The target was a bacterial DUF433 domain-containing protein.

Target sequence: MPEINWRNFIHSDPEILLGKPVVKGTRLSVEFILGLFANGWTERQIIENYPTLTKESLRAVFAFSAECMREEALYTIPSGTN

Starting binder sequence: SDDAEALRIQKDAADEVQKYGFDGEGRKKAIKLLEAGKKELKKLDSDIAKRVIKRIDAMIKMLKA

In silico complex, binder last:
Amino acid sequence: MPEINWRNFIHSDPEILLGKPVVKGTRLSVEFILGLFANGWTERQIIENYPTLTKESLRAVFAFSAECMREEALYTIPSGTN
Amino acid sequence: SDDAEALRIQKDAADEVQKYGFDGEGRKKAIKLLEAGKKELKKLDSDIAKRVIKRIDAMIKMLKA
Repeated sequence: MPEINWRNFIHSDPEILLGKPVVKGTRLSVEFILGLFANGWTERQIIENYPTLTKESLRAVFAFSAECMREEALYTIPSGTN
Repeated sequence: SDDAEALRIQKDAADEVQKYGFDGEGRKKAIKLLEAGKKELKKLDSDIAKRVIKRIDAMIKMLKA
């Protein structure tokens, strides 16, 4: 049950990182934050080192990532169709 | 095709993981669902599958962090 509306925490601004999705009020991209997790950082380590991030904004990053995964599946043309 | 199958697995995994979210008991179920999807994607020869696996790996690490 998602209790976080990621739209309240994530946006794109063409003047910030060329429009990459970032956590609002920061220059920290979803891609960068996912990379921290991929490199073995814990939620605690991330918040300690980037205090503008919160548990809520990290939940938003997760929710946004799941939404992107679903949207890509809906709007991508499979090469094996037709 | 493997691309079409990859997209189907991707959509199913996304739909299931959105039901459980990041916290609580659902966190463990989300990890299991994502790992199952990754396992199925690894059977495919598809650039789509490879991209989705990378995203799934990051999401699993978020849930385990």

All structures and binding outcomes described here were computed, and none was measured.

## Design 1

The swap p.Phe22Gln, in the loop after the binder's first helix, was predicted to impair binding severely. Phe22 had rested against target Arg59 and Phe62, and with the smaller, polar glutamine the binder could not be placed reliably. There were therefore no new contacts to explain the loss or to show that the ring itself was required. The starting design remained the incumbent.

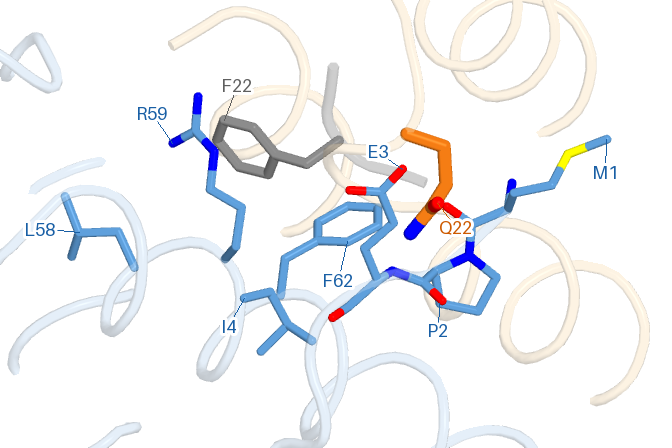
The swap p.Phe22Gln is laid onto the earlier pose near target Arg59 and Phe62, with the old side chain gray, the new one orange and target residues blue. Only one of the repeated predictions is pictured each time, with dashes for its possible hydrogen bonds; the text goes by what most predictions agree on, which may be fewer bonds.

## Design 2

Predicted affinity was lower with p.Tyr20Gln + p.Val52Ala + p.Leu63Tyr. In the incumbent, loop residue Tyr20 had no consistent partner, while in helix 3 Val52 grazed target Met69 and Leu63 lay against target Phe62. The variant gave no dependable binding mode. A bulkier, more polar side chain may have fitted poorly beside that ring, but the swaps could not be judged separately, and none was kept.

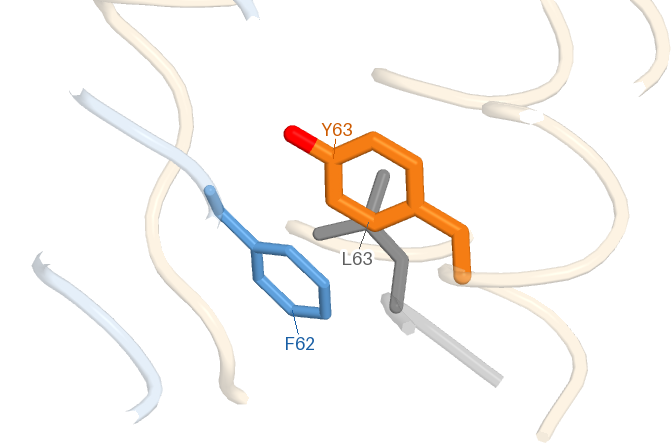
The swap p.Leu63Tyr is shown beside target Phe62.

## Design 3

The modelled interface improved greatly with p.Ile48Trp + p.Arg51Lys + p.Ala58Val, all in helix 3. Whereas Ile48 had only brushed target Thr76, tryptophan lay against both Thr76 and Glu72. Valine kept alanine's contact with target Leu34 and also reached Ala38. Arg51 had marginal contact with target Glu72, and lysine had no stable partner in this model.

Elsewhere, binder Gln18 lost its hydrogen bond to target Arg70, and binder Lys61 came away from target Phe37. More buried nonpolar surface along helix 3 plausibly outweighed these losses, although this comparison could not credit any one swap. The design became the incumbent.

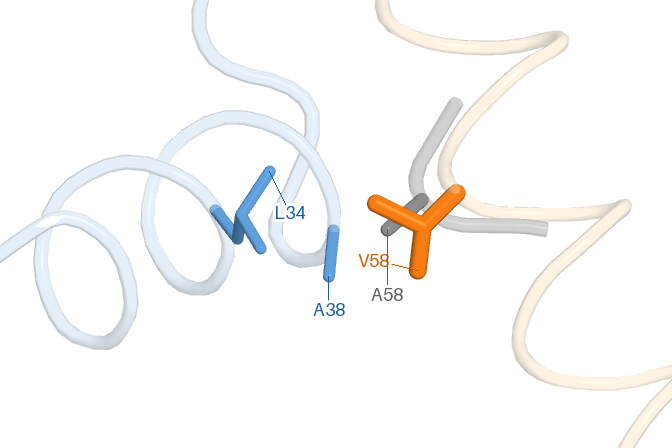
The swap p.Ala58Val is shown with target Leu34 and Ala38.

## Design 4

The calculation strongly disfavored p.Asp15Leu + p.Asp23Glu + p.Trp48Glu. Asp15 in helix 1 had formed a salt bridge with target Arg70, loop residue Asp23 had skimmed target Met1 and Arg59, and Trp48 had covered target Glu72 and Thr76. No reliable complex emerged. Glutamate at position 48 may have been repelled by target Glu72, and leucine could not supply a salt bridge, but these effects were not separated. The incumbent was retained.

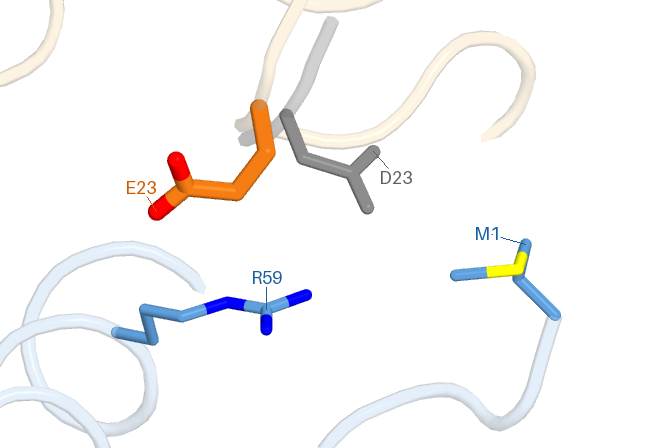
The swap p.Asp23Glu is overlaid on the earlier pose beside target Met1 and Arg59.

## Design 5

In helix 1, p.Ala13Val was predicted to boost binding. Both alanine and the larger, branched valine made only glancing contact with target Met69, so the local contacts did not explain the gain. Binder Leu7 picked up contact with target Ala73, while binder Asp3 lost its hydrogen bond to target Ser79, suggesting a small shift in how the helix sat. Val13 was carried forward in the new incumbent.

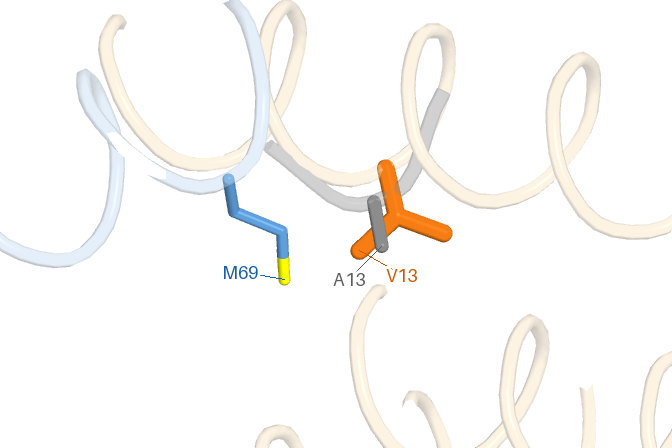
The swap p.Ala13Val is shown next to target Met69.

## Design 6

The charge reversal p.Asp15Arg left predicted affinity about the same. The salt bridge to target Arg70 gave way to simple side-chain packing against that residue, and binder Gln18 regained its hydrogen bond to it. These contacts may have offset the proximity of two positive charges, or the salt bridge may have contributed little. The incumbent kept Asp15.

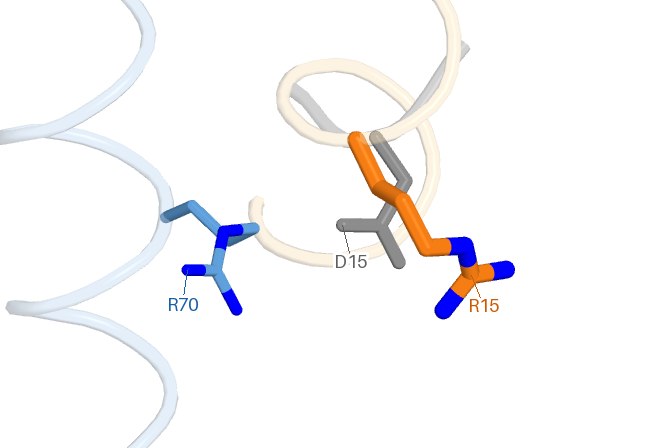
The swap p.Asp15Arg is shown with target Arg70.

## Design 7

The combination p.Lys11Ser + p.Asp15Leu + p.Trp48Ile was predicted to diminish binding sharply. Lys11 in helix 1 had leaned on target Leu74, Asp15 had paired with target Arg70, and Trp48 had spanned target Glu72 and Thr76. The variant's placement was too uncertain to assign contacts. Serine lacks lysine's long hydrocarbon stem and isoleucine is smaller than tryptophan, so packing losses may have accumulated. The swaps were discarded.

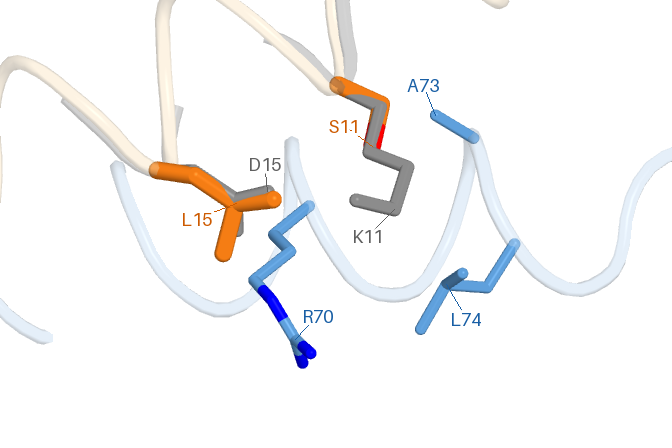
The swaps p.Lys11Ser + p.Asp15Leu are laid onto the earlier pose with target Arg70, Ala73 and Leu74.

## Design 8

With p.Val17Tyr, the modelled interface deteriorated markedly. The compact valine in helix 1 had sat against target Phe62, and the tyrosine variant had no well-defined pose. Binder Phe22, Met59, Met62 and Leu63 also gathered around that target ring, which probably left too little room for a large aromatic side chain with a polar tip. Val17 stayed.

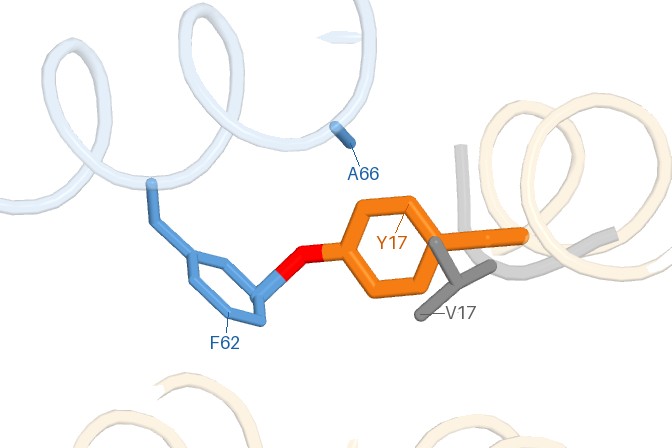
The swap p.Val17Tyr is shown near target Phe62 and Ala66.

## Design 9

The reversion p.Trp48Ile lowered predicted affinity. Isoleucine only grazed target Thr76 and gave up tryptophan's contact with target Glu72. That glutamate also lost a hydrogen bond from binder Gln10 and a salt bridge from binder Lys51, both present in the incumbent, and binder Leu7 left target Ala73. Because this swap stood alone, it supported a contribution from Trp48 to the gain in design 3, and tryptophan was retained.

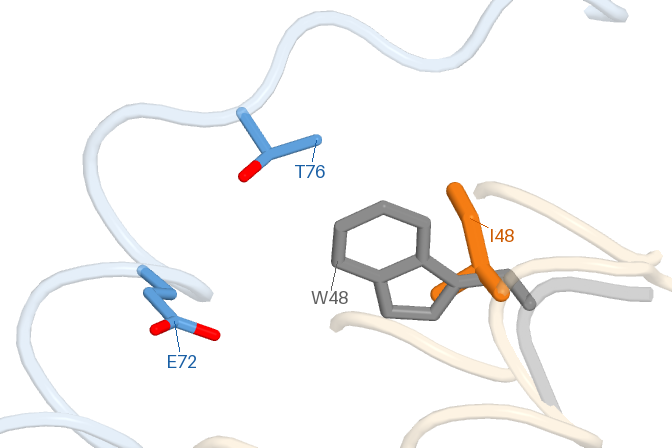
The swap p.Trp48Ile is shown with target Glu72 and Thr76.

## Design 10

At the same position, p.Trp48Asn was disfavored by the calculation. The short, polar asparagine made no lasting contact with the target. Binder Leu7 again lost target Ala73, and binder Gln10 lost its hydrogen bond to target Glu72. Since neither a nonpolar nor a polar smaller residue replaced tryptophan, the reach of its broad ring probably mattered, perhaps also by steadying nearby contacts. The incumbent was unchanged.

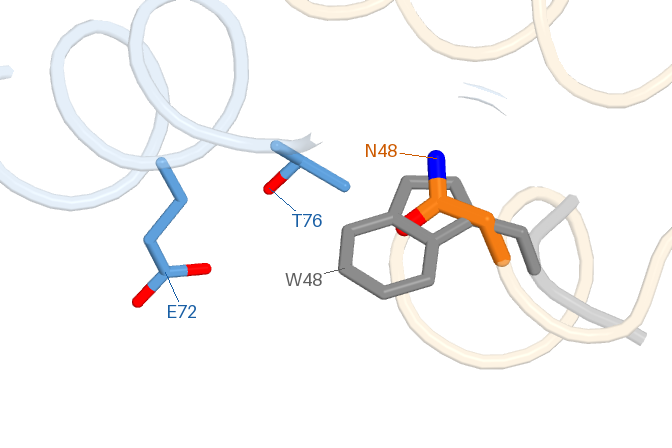
The swap p.Trp48Asn is shown beside target Glu72 and Thr76.

## Design 11

Applied to the current incumbent, the loop swap p.Phe22Gln was predicted to improve binding. Glutamine preserved phenylalanine's packing against target Arg59 and Phe62 and added a hydrogen bond to the backbone of Arg59, which a phenyl ring cannot make. That bond was a likely source of the gain, and this design became the incumbent.

The same swap had been strongly disfavored in design 1, before the binder carried Val13, Trp48, Lys51 and Val58. Better anchoring elsewhere may have allowed the glutamine to settle, although the contacts did not establish this.

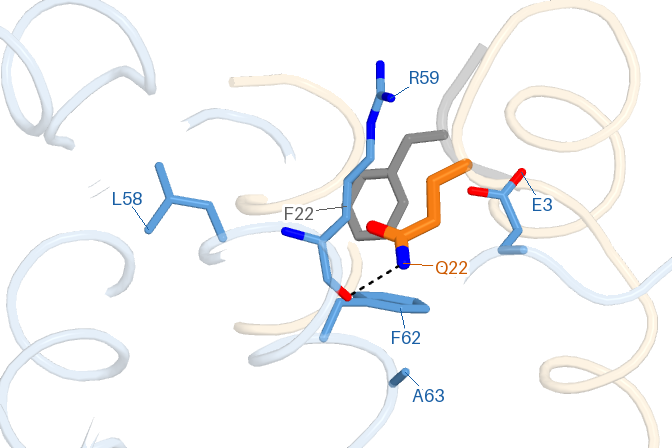
The swap p.Phe22Gln is shown among target Glu3, Leu58, Arg59, Phe62 and Ala63.

## Design 12

Predicted affinity was far lower after p.Met62Ala in helix 3. The binder's methionine had reached into a hydrophobic patch formed by target Leu34, Phe37, Val61 and Phe62, whereas alanine touched only Phe37. A methyl group presumably left much of this patch unfilled. The incumbent kept Met62.

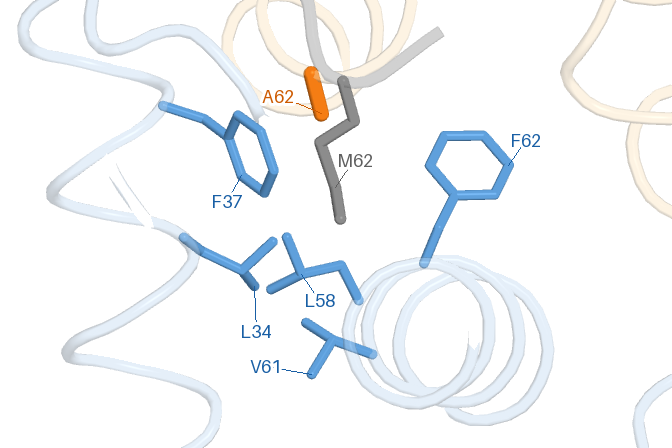
The swap p.Met62Ala is shown with target Leu34, Phe37, Leu58, Val61 and Phe62.

## Design 13

Together, p.Gln22Phe + p.Trp48Glu + p.Met62Lys were predicted to impair binding greatly, and no trustworthy pose was obtained. The swaps removed the glutamine that bonded to the backbone of target Arg59, replaced the ring beside target Glu72 with a like charge, and put a charged residue where methionine had filled the hydrophobic patch. Burying lysine is usually costly, but each swap could have contributed. None was adopted.

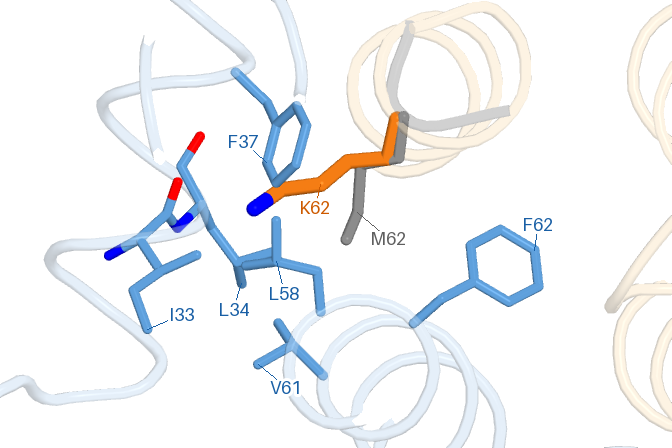
The swap p.Met62Lys is overlaid on the earlier pose near target Leu34, Phe37, Val61 and Phe62.

## Design 14

The modelled interface deteriorated severely with p.Tyr20Val + p.Asp23Tyr + p.Leu63Phe. In the incumbent, Tyr20 lightly touched target Met1, Asp23 formed a salt bridge with target Arg59 while lying near the like-charged Glu3, and Leu63 met target Phe62. The variant could not be positioned with confidence. Loss of the charge pair and crowding at the target ring were both plausible causes, and the incumbent stood.

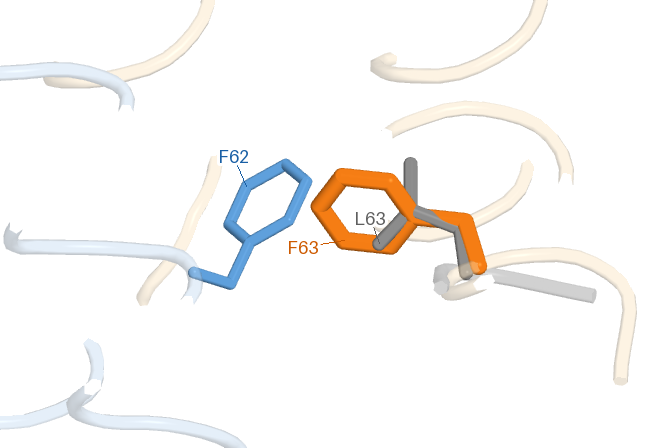
The swap p.Leu63Phe is laid onto the earlier pose beside target Phe62.

## Design 15

The calculation was essentially indifferent to p.Asp15Glu. Glutamate, one methylene longer, still lay against target Arg70 but did not reproduce aspartate's salt bridge. Together with the arginine in design 6, this suggested that the bridge was dispensable, at least while some packing remained. Asp15 was kept.

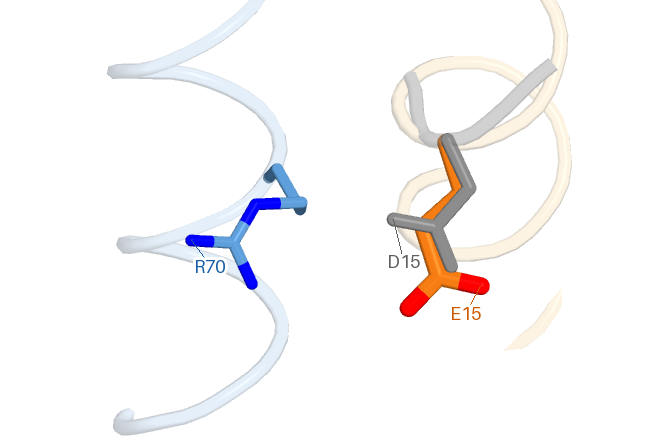
The swap p.Asp15Glu is shown next to target Arg70.

## Design 16

Near the end of helix 3, p.Leu63Ala was predicted to diminish binding. Leucine's packing against target Phe62 shrank to a marginal touch. Target Arg59 also lost its backbone hydrogen bond with binder Gln22 and its salt bridge with binder Asp23, although binder Met59 gained contact with target Ser65. Leucine may thus have both covered the target ring and helped hold the binder's loop in place. It was retained.

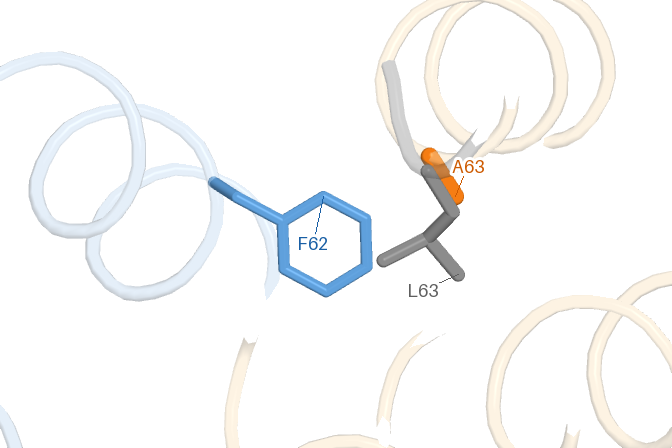
The swap p.Leu63Ala is shown with target Phe62.

## Design 17

Predicted affinity fell steeply with p.Gln18Lys + p.Lys19Phe + p.Met62Phe. In helix 1, Gln18 had contacted target Ala66 and hydrogen-bonded to target Glu67, and Lys19 had brushed target Met1, but neither replacement engaged the target consistently. Phenylalanine at binder position 62 kept target Phe37 and Phe62 and reached Leu58, while losing Leu34 and Val61. The rigid ring may have fitted less well than flexible methionine, but its effect could not be separated from the losses in helix 1. The swaps were not carried forward.

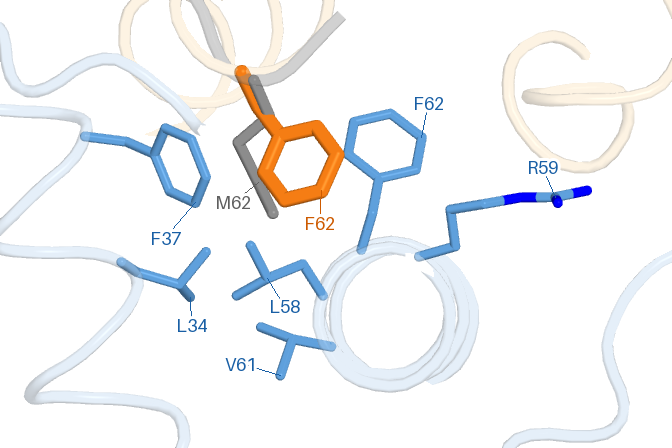
The swap p.Met62Phe is shown among target Leu34, Phe37, Leu58, Val61 and Phe62.

## Design 18

The loop swap p.Asp23Glu made no appreciable difference to predicted binding. Glutamate kept the salt bridge to target Arg59, added one to target Lys55 and no longer sat close to target Glu3. These apparently better contacts brought no clear gain, possibly because charge pairs exposed to water contribute little. The incumbent kept Asp23.

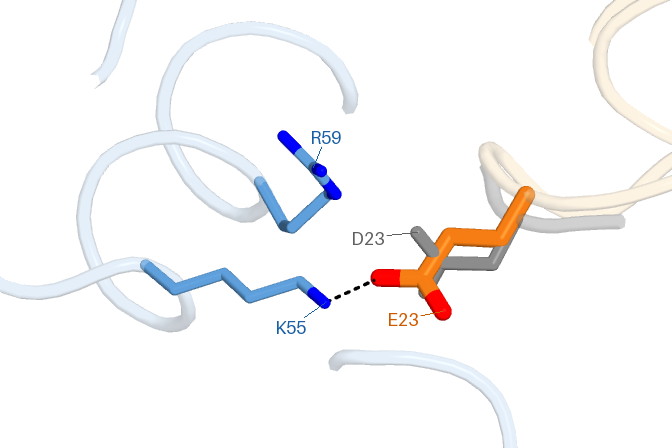
The swap p.Asp23Glu is shown with target Lys55 and Arg59.

## Final design and target preferences

The best design overall was design 11, which carried p.Ala13Val + p.Phe22Gln + p.Ile48Trp + p.Arg51Lys + p.Ala58Val. Its interface was modelled with confidence, and its predicted affinity was far higher than that of the starting binder.

Final binder sequence: SDDAEALRIQKDVADEVQKYGQDGEGRKKAIKLLEAGKKELKKLDSDWAKKVIKRIDVMIKMLKA

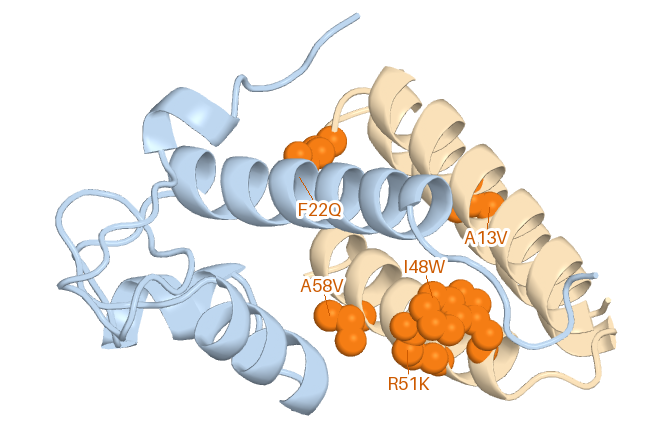
The whole final complex is shown with the target pale blue, the binder pale orange and the side chains that differ from the start as orange spheres.

The predictions favored closely fitted nonpolar side chains around target Phe62 and the adjoining Leu34, Phe37 and Val61. On the binder, this meant a long, flexible methionine at 62, leucine at 63 and a compact valine at 17, with the untested Met59 packing alongside. They also favored a broad tryptophan at 48 against target Glu72 and Thr76, and valine over alanine at 13. Glutamine at 22, bonding to the backbone of target Arg59, was favored only once the other retained swaps were present. Val58 and Lys51 belonged to a favored combination but were never assessed alone.

Binder Gln10, Gln18 and Arg55 supplied polar contacts to target Glu67 or Glu72, although their individual value was not established. Removing the salt bridge from binder position 15 or adding one at 23 changed little. The calculation disfavored smaller residues at binder positions 48, 62 and 63, a bulky ring at 17, and combinations that put a charge at 48 or 62 or an aromatic ring at 62 or 63. Overall, the predictions favored covering the target's nonpolar surface without crowding it over adding charge pairs.